The target is phosphoribosyl-AMP cyclohydrolase.

Target sequence: MTHPDPVPSDLVFNDDGLLPAIIQDDESGEVLMLAWMDREAIRRTLTSGRVTFWSRSRREYWRKGDTSGHRQYVRSVAMDCDGDTLLVRVVQLGAACHTGTRSCFTGRDIPALVGDPDRAGE

Starting minibinder sequence: SNLSPATRARLRAEFEEAFAEWLEAFVEQFERKHGRPPTPAEYARVRADARSTLTRNRANDPLMYEYLNQ

Modelled complex:
Amino acid sequence: MTHPDPVPSDLVFNDDGLLPAIIQDDESGEVLMLAWMDREAIRRTLTSGRVTFWSRSRREYWRKGDTSGHRQYVRSVAMDCDGDTLLVRVVQLGAACHTGTRSCFTGRDIPALVGDPDRAGE
Amino acid sequence: SNLSPATRARLRAEFEEAFAEWLEAFVEQFERKHGRPPTPAEYARVRADARSTLTRNRANDPLMYEYLNQ
């Protein structure tokens, strides 16, 4: 009896064989980063319990934290309703971002400066 | 049963090494959330959570699955 393939058969990959994975801090709910994964990156993530993504620019797999020590340990993985995006909840050791912040989105706000329609200058 | 003694020893060593790393990360998560170290009872729960989470992930690997279910 063969062991079941842990990668769901109904995932939908883009034309490059990739799908995005949202990496979320399991405890705080903070979105930490976005990773791109092919089927093999997903398989490695699910079997090792360490987030592994595909580097589009380097054409190689990167296991998060192997160089920096800032590892992401998989708590759970879910697919979205269309099966074309993953949500990976992690326990993160250290920083997700090469800038040293825990999230790649820290301090990078783009203001919504259209004004408050409920406060029409009165 | 189906695993040689050498293979079983290697898989055990790999699992325990990963578990030590896993546990460290889970304890750090607790400390970040609570601003203090866990009490002994809390540590036991964190340790059990880390072990069960790692076990669930590693059970996706067929050889490791065989080791874990002995």

All structures and binding outcomes here come from prediction, and none has been measured.

The first candidate carries A59S in the binder's second helix, and predicted affinity decreases. In the starting design, A59 hydrogen bonds to target H3 through its backbone. Serine could make the same bond, so that contact does not explain the loss, and the candidate has no reliable bound model to inspect. The starting design remains the parent, the best design so far.

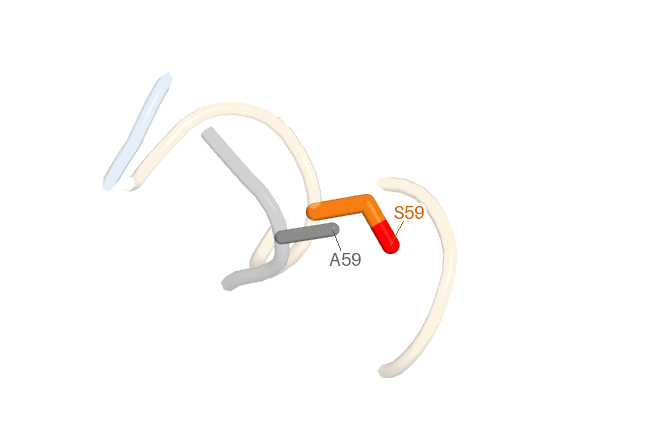
A59S, with no target residue near enough to draw; close-ups show the old side chain in gray, the new one in orange and any target residues in blue. Here and below, any dashes link polar atoms that lie close in one sampled model; the text goes by what most predictions agree on, which may be fewer bonds.

Combining E21I, D49Q and P62L lowers predicted affinity sharply. In the parent, E21 lies against target Y73, D49 forms a salt bridge with target R75, and P62 rests on target H3. The candidate cannot be placed with confidence. Removing two negative charges beside an arginine-rich surface is a plausible cause, though the three effects cannot be separated.

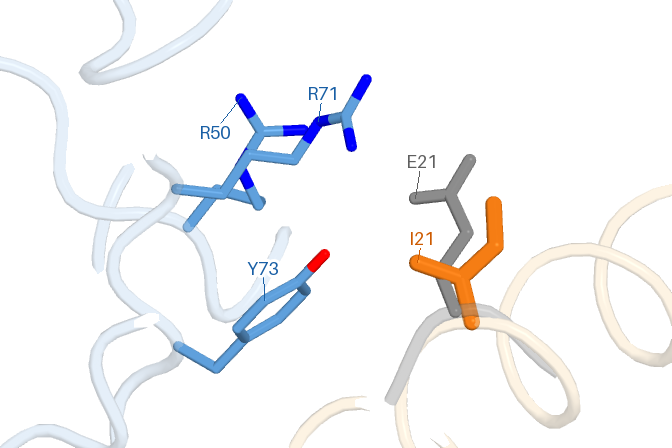
E21I laid onto the parent's pose, with target R50, R71 and Y73.

With E21R alone, predicted affinity again decreases steeply. This first-helix position touches target Y73 and lies near target R50 and R71. No dependable pose emerges, but reversing the charge probably sets the new arginine against those two.

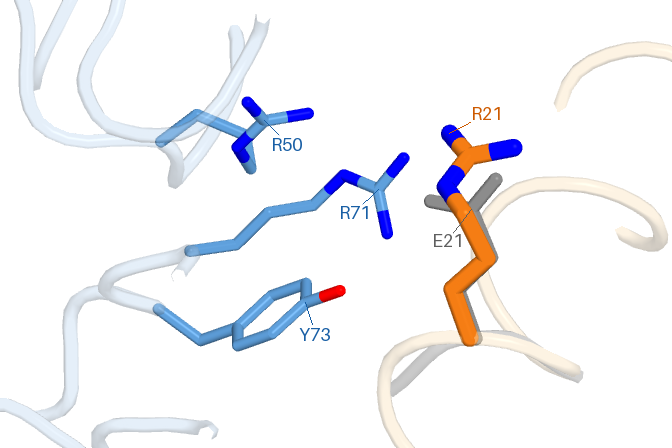
E21R superimposed on the parent's pose, beside target R50, R71 and Y73.

W22Y, E28H and A59S together increase predicted affinity. In the first helix, Y22 keeps the tryptophan's packing against target G49 and Y73 and adds hydrogen bonds to the backbone of target G49 and V74. Binder H28 sits on target L93 as the glutamate did, and S59 retains the backbone bond to target H3. Nearby, binder E21 gains a salt bridge to target R71 and a hydrogen bond to target Y73, while binder A25 reaches target L93.

Since A59S alone is unfavorable, the gain probably comes from one or both of the other mutations. Tyrosine offers an appealing explanation, with a ring for packing and a hydroxyl for the target's backbone, but no candidate isolates it. All three mutations pass into the new parent.

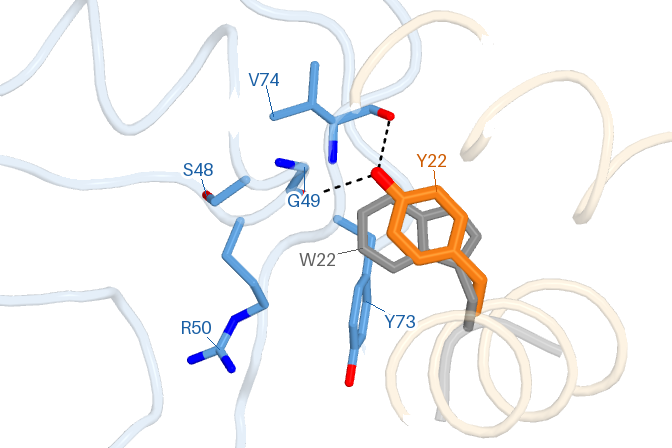
W22Y among target S48, G49, R50, Y73 and V74.

The next candidate pairs F26Y with N60S, and its predicted affinity falls a long way. The parent's F26, in the first helix, lies against target R75 and V91. Its N60, at the end of the second, touches target P6, L46 and T47 and hydrogen bonds to the L46 backbone. The new binding mode is uncertain: the added hydroxyl may fit poorly, serine may be too short to replace asparagine, or both.

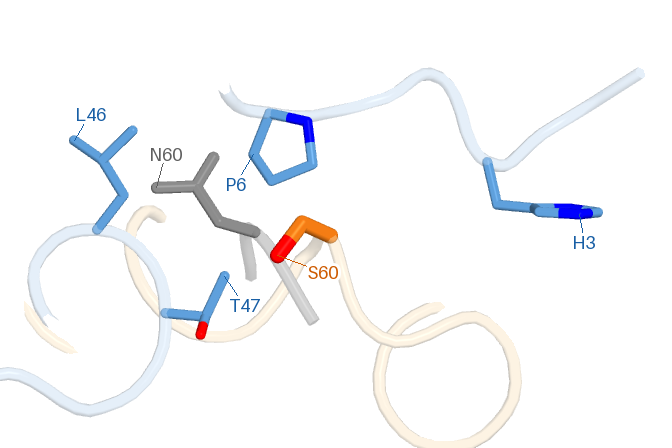
N60S with target H3, P6, L46 and T47.

Q29A with D49L brings a large decrease in predicted affinity. Alanine would give up much of binder Q29's contact with target E27 and V91, and leucine cannot reproduce binder D49's salt bridge to target R75. Either loss could be why no convincing complex is modelled.

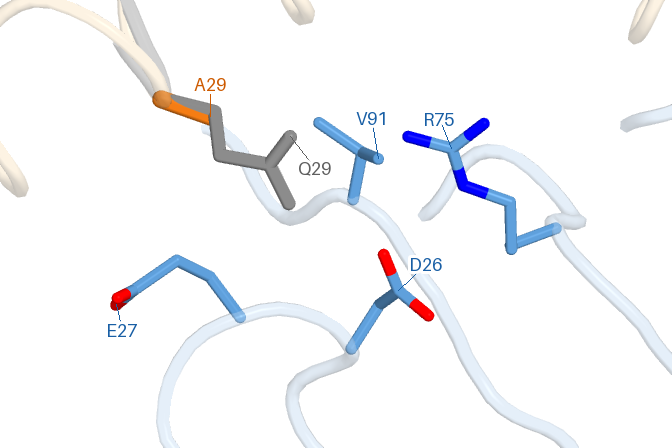
Q29A placed on the parent's pose, with target D26, E27, R75 and V91.

When T53D and D61N are made together, predicted affinity drops heavily. Binder T53, in the second helix, lies against target R75 and hydrogen bonds to it, whereas the binder's loop residue D61 only grazes target H3 and T47. An aspartate might seem a good partner for arginine, yet this candidate has no trustworthy pose. It may lose threonine's packing or crowd binder D49 with like charge, and D61N may also contribute.

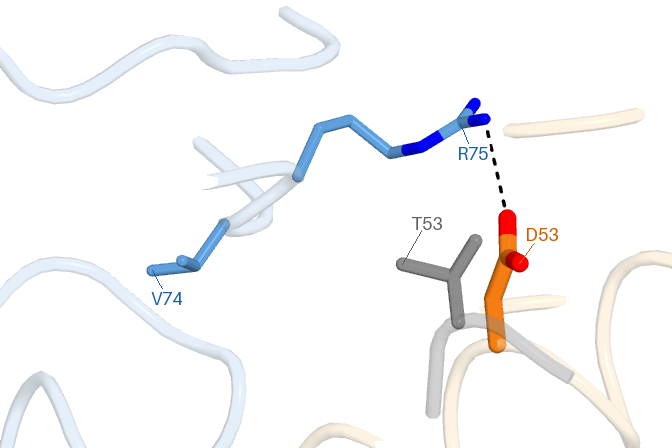
T53D next to target V74 and R75.

For E21T plus Y22T, predicted affinity decreases greatly. The parent uses these neighbors for a salt bridge to target R71, contacts with target Y73, and hydrogen bonds to the backbone of target G49 and V74. Threonine is short, uncharged and less suited to a helix, so it probably fills neither role. The prediction does not settle on a bound arrangement.

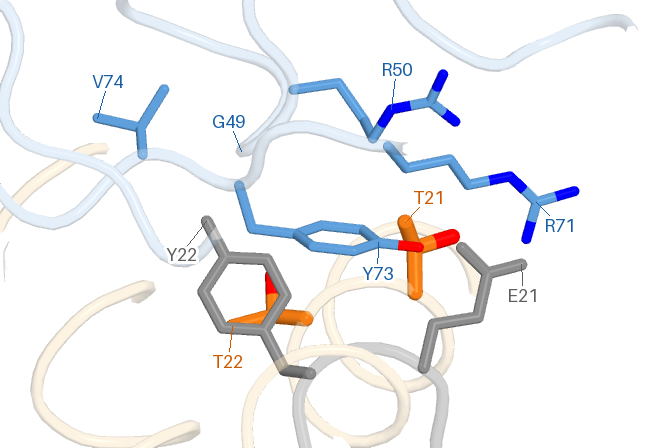
E21T and Y22T with target G49, R50, R71, Y73 and V74.

A candidate with F26Q and P62A has much lower predicted affinity than the parent. It gives up the ring that lies against target R75 and V91, along with the third-helix proline that meets target H3. Lost nonpolar contact at either site is a reasonable inference, although the modelled placement is too uncertain to confirm it.

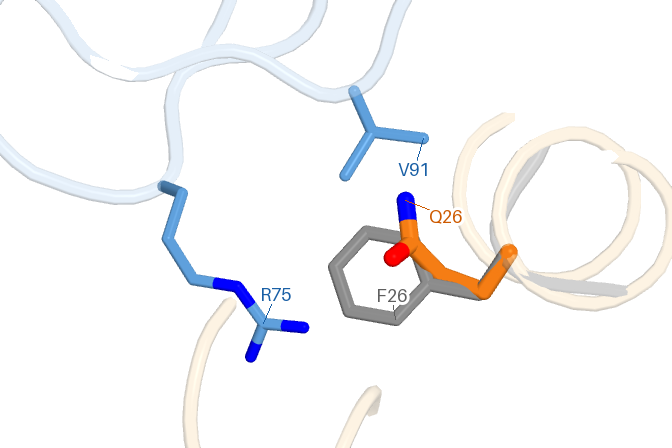
F26Q overlaid on the parent's pose, with target R75 and V91.

L63E and Y67F, both in the third helix, raise predicted affinity. Neither position makes a consistent contact with the target before or after mutation. The new interaction appears elsewhere, as a hydrogen bond from binder Q29 to target D26. The mutations may alter how the binder's helices sit together, but their own contacts do not explain the gain. Both are kept, and this candidate becomes the parent.

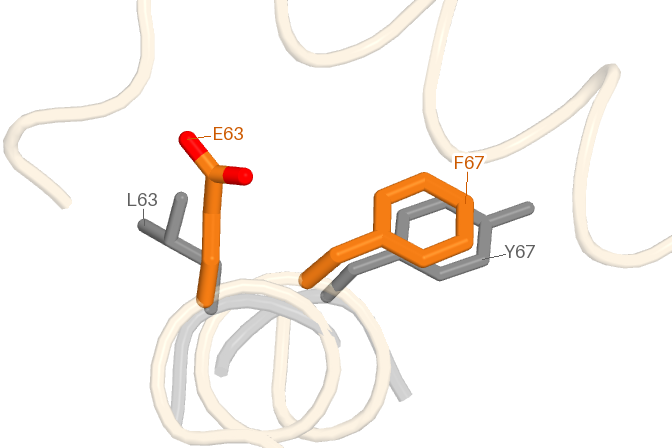
L63E and Y67F, with no target residue close enough to be shown.

Y22R together with T53S sends predicted affinity far down. Arginine replaces the ring that fits against target G49 and Y73 and the hydroxyl suited to the nearby backbone, while bringing positive charge toward an already basic patch. Serine keeps a hydroxyl for target R75 but lacks threonine's methyl group. The change at binder position 22 looks more disruptive, though there is neither a reliable pose nor a single mutant to establish that.

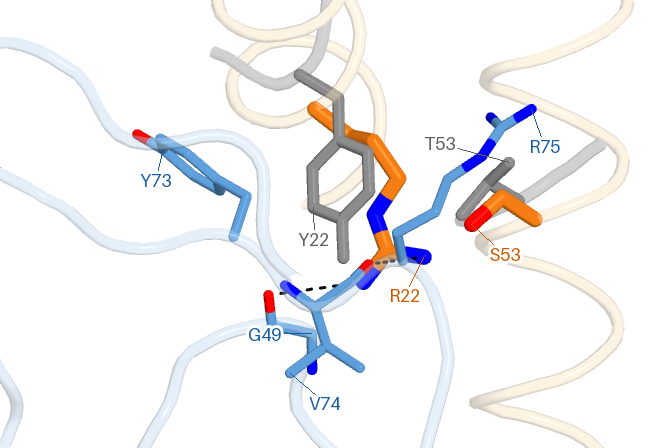
Y22R and T53S with target G49, Y73, V74 and R75.

On its own, R58M in the second helix gives an increase in predicted affinity. The parent's R58 hydrogen bonds to the backbone of target T47 and leans on target S48, while methionine only brushes T47. Its neighbor, binder N57, rearranges: it gives up packing against target G49 and V74 and its bond to the V74 backbone, and gains hydrogen bonds to the backbone of target T45 and L46 plus contact with T47. The benefit therefore seems indirect, with methionine letting the asparagine settle against the end of a target helix. R58M joins the parent.

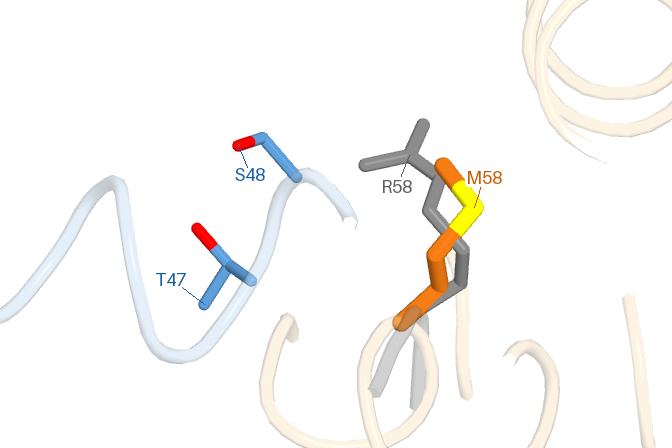
R58M beside target T47 and S48.

With H28Y, Q29E and N60Y, predicted affinity decreases sharply. Binder Y28 still rests on target L93. Binder E29 keeps its packing and gains a salt bridge to target R75, but loses the hydrogen bond to target D26 and sits near the negative charge of target D25. Binder Y60 touches target P6 and T47 without the asparagine's bond to the target L46 backbone.

Elsewhere, salt bridges form from binder E21 to target R50 and from binder K33 to target E27. Binder T53 loses its hydrogen bond to target R75, and binder N57 trades its backbone partner T45 for V74 on the target. The added salt bridges apparently do not make up for the lost hydrogen bonds and the acidic crowding, though no one mutation can be blamed.

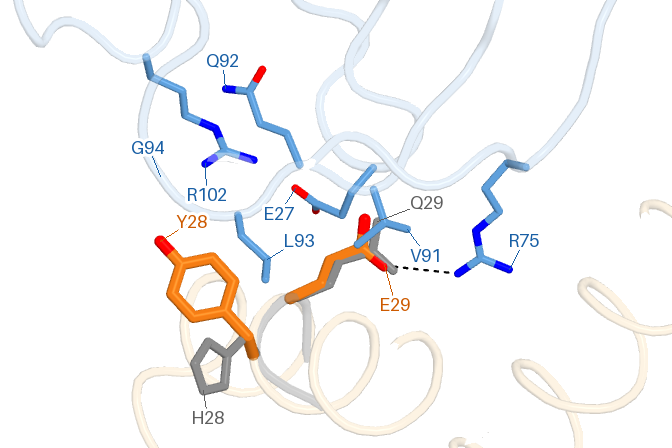
Q29E and H28Y with target residues including E27, R75, V91, L93 and R102.

The combination of K33P, D49R and N60Q produces a steep fall in predicted affinity. No credible pose results, and each mutation has a possible cost. Proline may distort the first helix where K33 meets target E27. Arginine at binder position 49 would repel its former partner, target R75, and the longer glutamine may misplace the amide that bonds to the target L46 backbone.

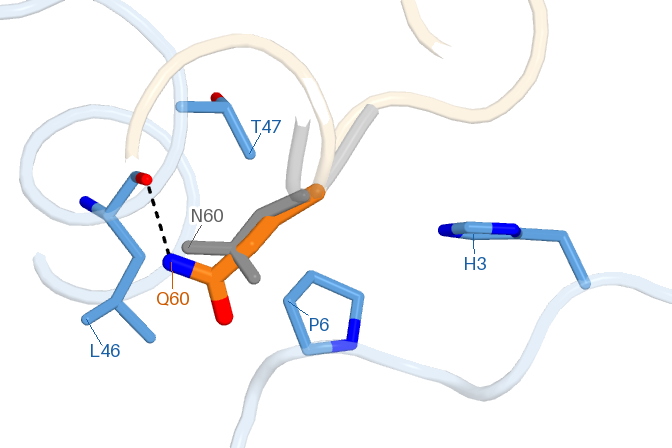
N60Q near target H3, P6, L46 and T47.

L54I, a single mutation in the second helix, decreases predicted affinity by a wide margin. Leucine makes only glancing contact with target G49, and isoleucine does little more with target S48 and G49. Binder N57 loses its contact with target T47, while binder R56 is no longer close to the like charge of target R75. These small shifts hardly explain so large an effect. Branching closer to the backbone may disturb the helix or the binder's internal packing.

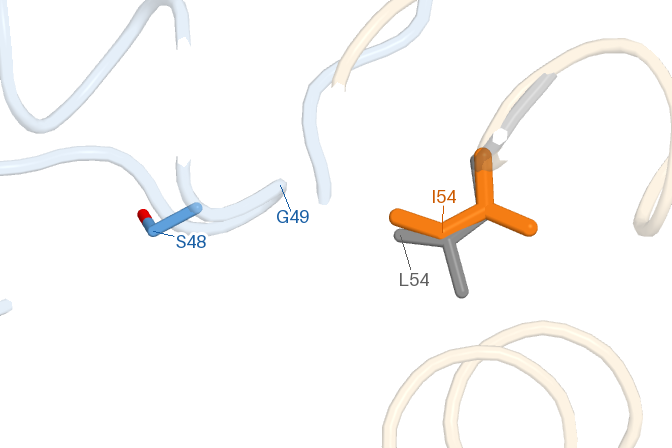
L54I with target S48 and G49.

After F26L, predicted affinity is far lower. Leucine still touches target V91 but no longer lies against target R75. Binder Y22 also loses its hydrogen bond and packing with target G49, although binder M58 gains contact with target S48. Hydrophobicity alone appears insufficient here: the phenyl ring probably spans both target residues and helps hold the first helix in position.

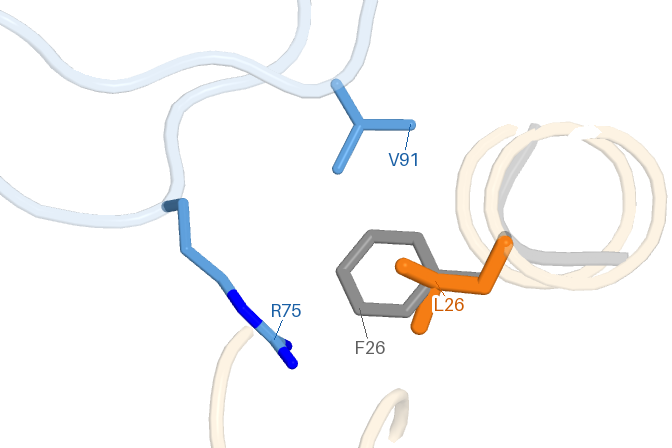
F26L beside target R75 and V91.

The best design overall is the candidate that introduces R58M. It carries W22Y, E28H, R58M, A59S, L63E and Y67F, and its predicted affinity is far above that of the starting design, with a confidently modelled interface.

Final sequence: SNLSPATRARLRAEFEEAFAEYLEAFVHQFERKHGRPPTPAEYARVRADARSTLTRNMSNDPEMYEFLNQ

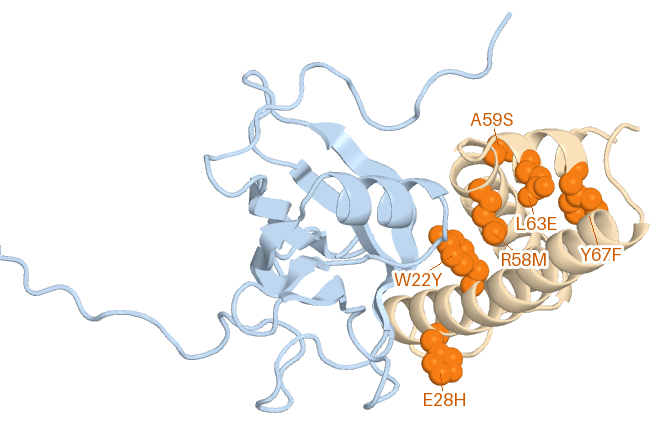
The whole final complex, with the target in pale blue, the binder in pale orange and side chains that differ from the start as orange spheres.

The predictions favor a binder whose first helix lays two aromatic side chains on the target's strands. Tyrosine at 22 meets target Y73 and bonds to the backbone of target G49 and V74, and phenylalanine at 26 covers target R75 and V91. Around them, the preferred residues are acids at 21 and 49, facing target R71 and R75, threonine at 53 for target R75, and a neutral glutamine at 29 beside the target's acidic D25, D26 and E27. Asparagines at binder positions 57 and 60 supply hydrogen bonds to the target backbone between T45 and G49. Methionine at 58, leucine at 54 and the binder pair E63 and F67 are also favored, despite little or no direct contact.

The clearest things to avoid, each predicted to weaken binding greatly as a single mutation, are arginine at 21, leucine at 26 and isoleucine at 54. Combined mutations also argue, less directly, against losing the ring at 22 or the acid at 49, and against replacing binder Q29, T53 or N60. Extra salt bridges do not by themselves ensure higher predicted affinity, and the favored designs keep both the aromatic packing and the hydrogen bonds to the target's backbone.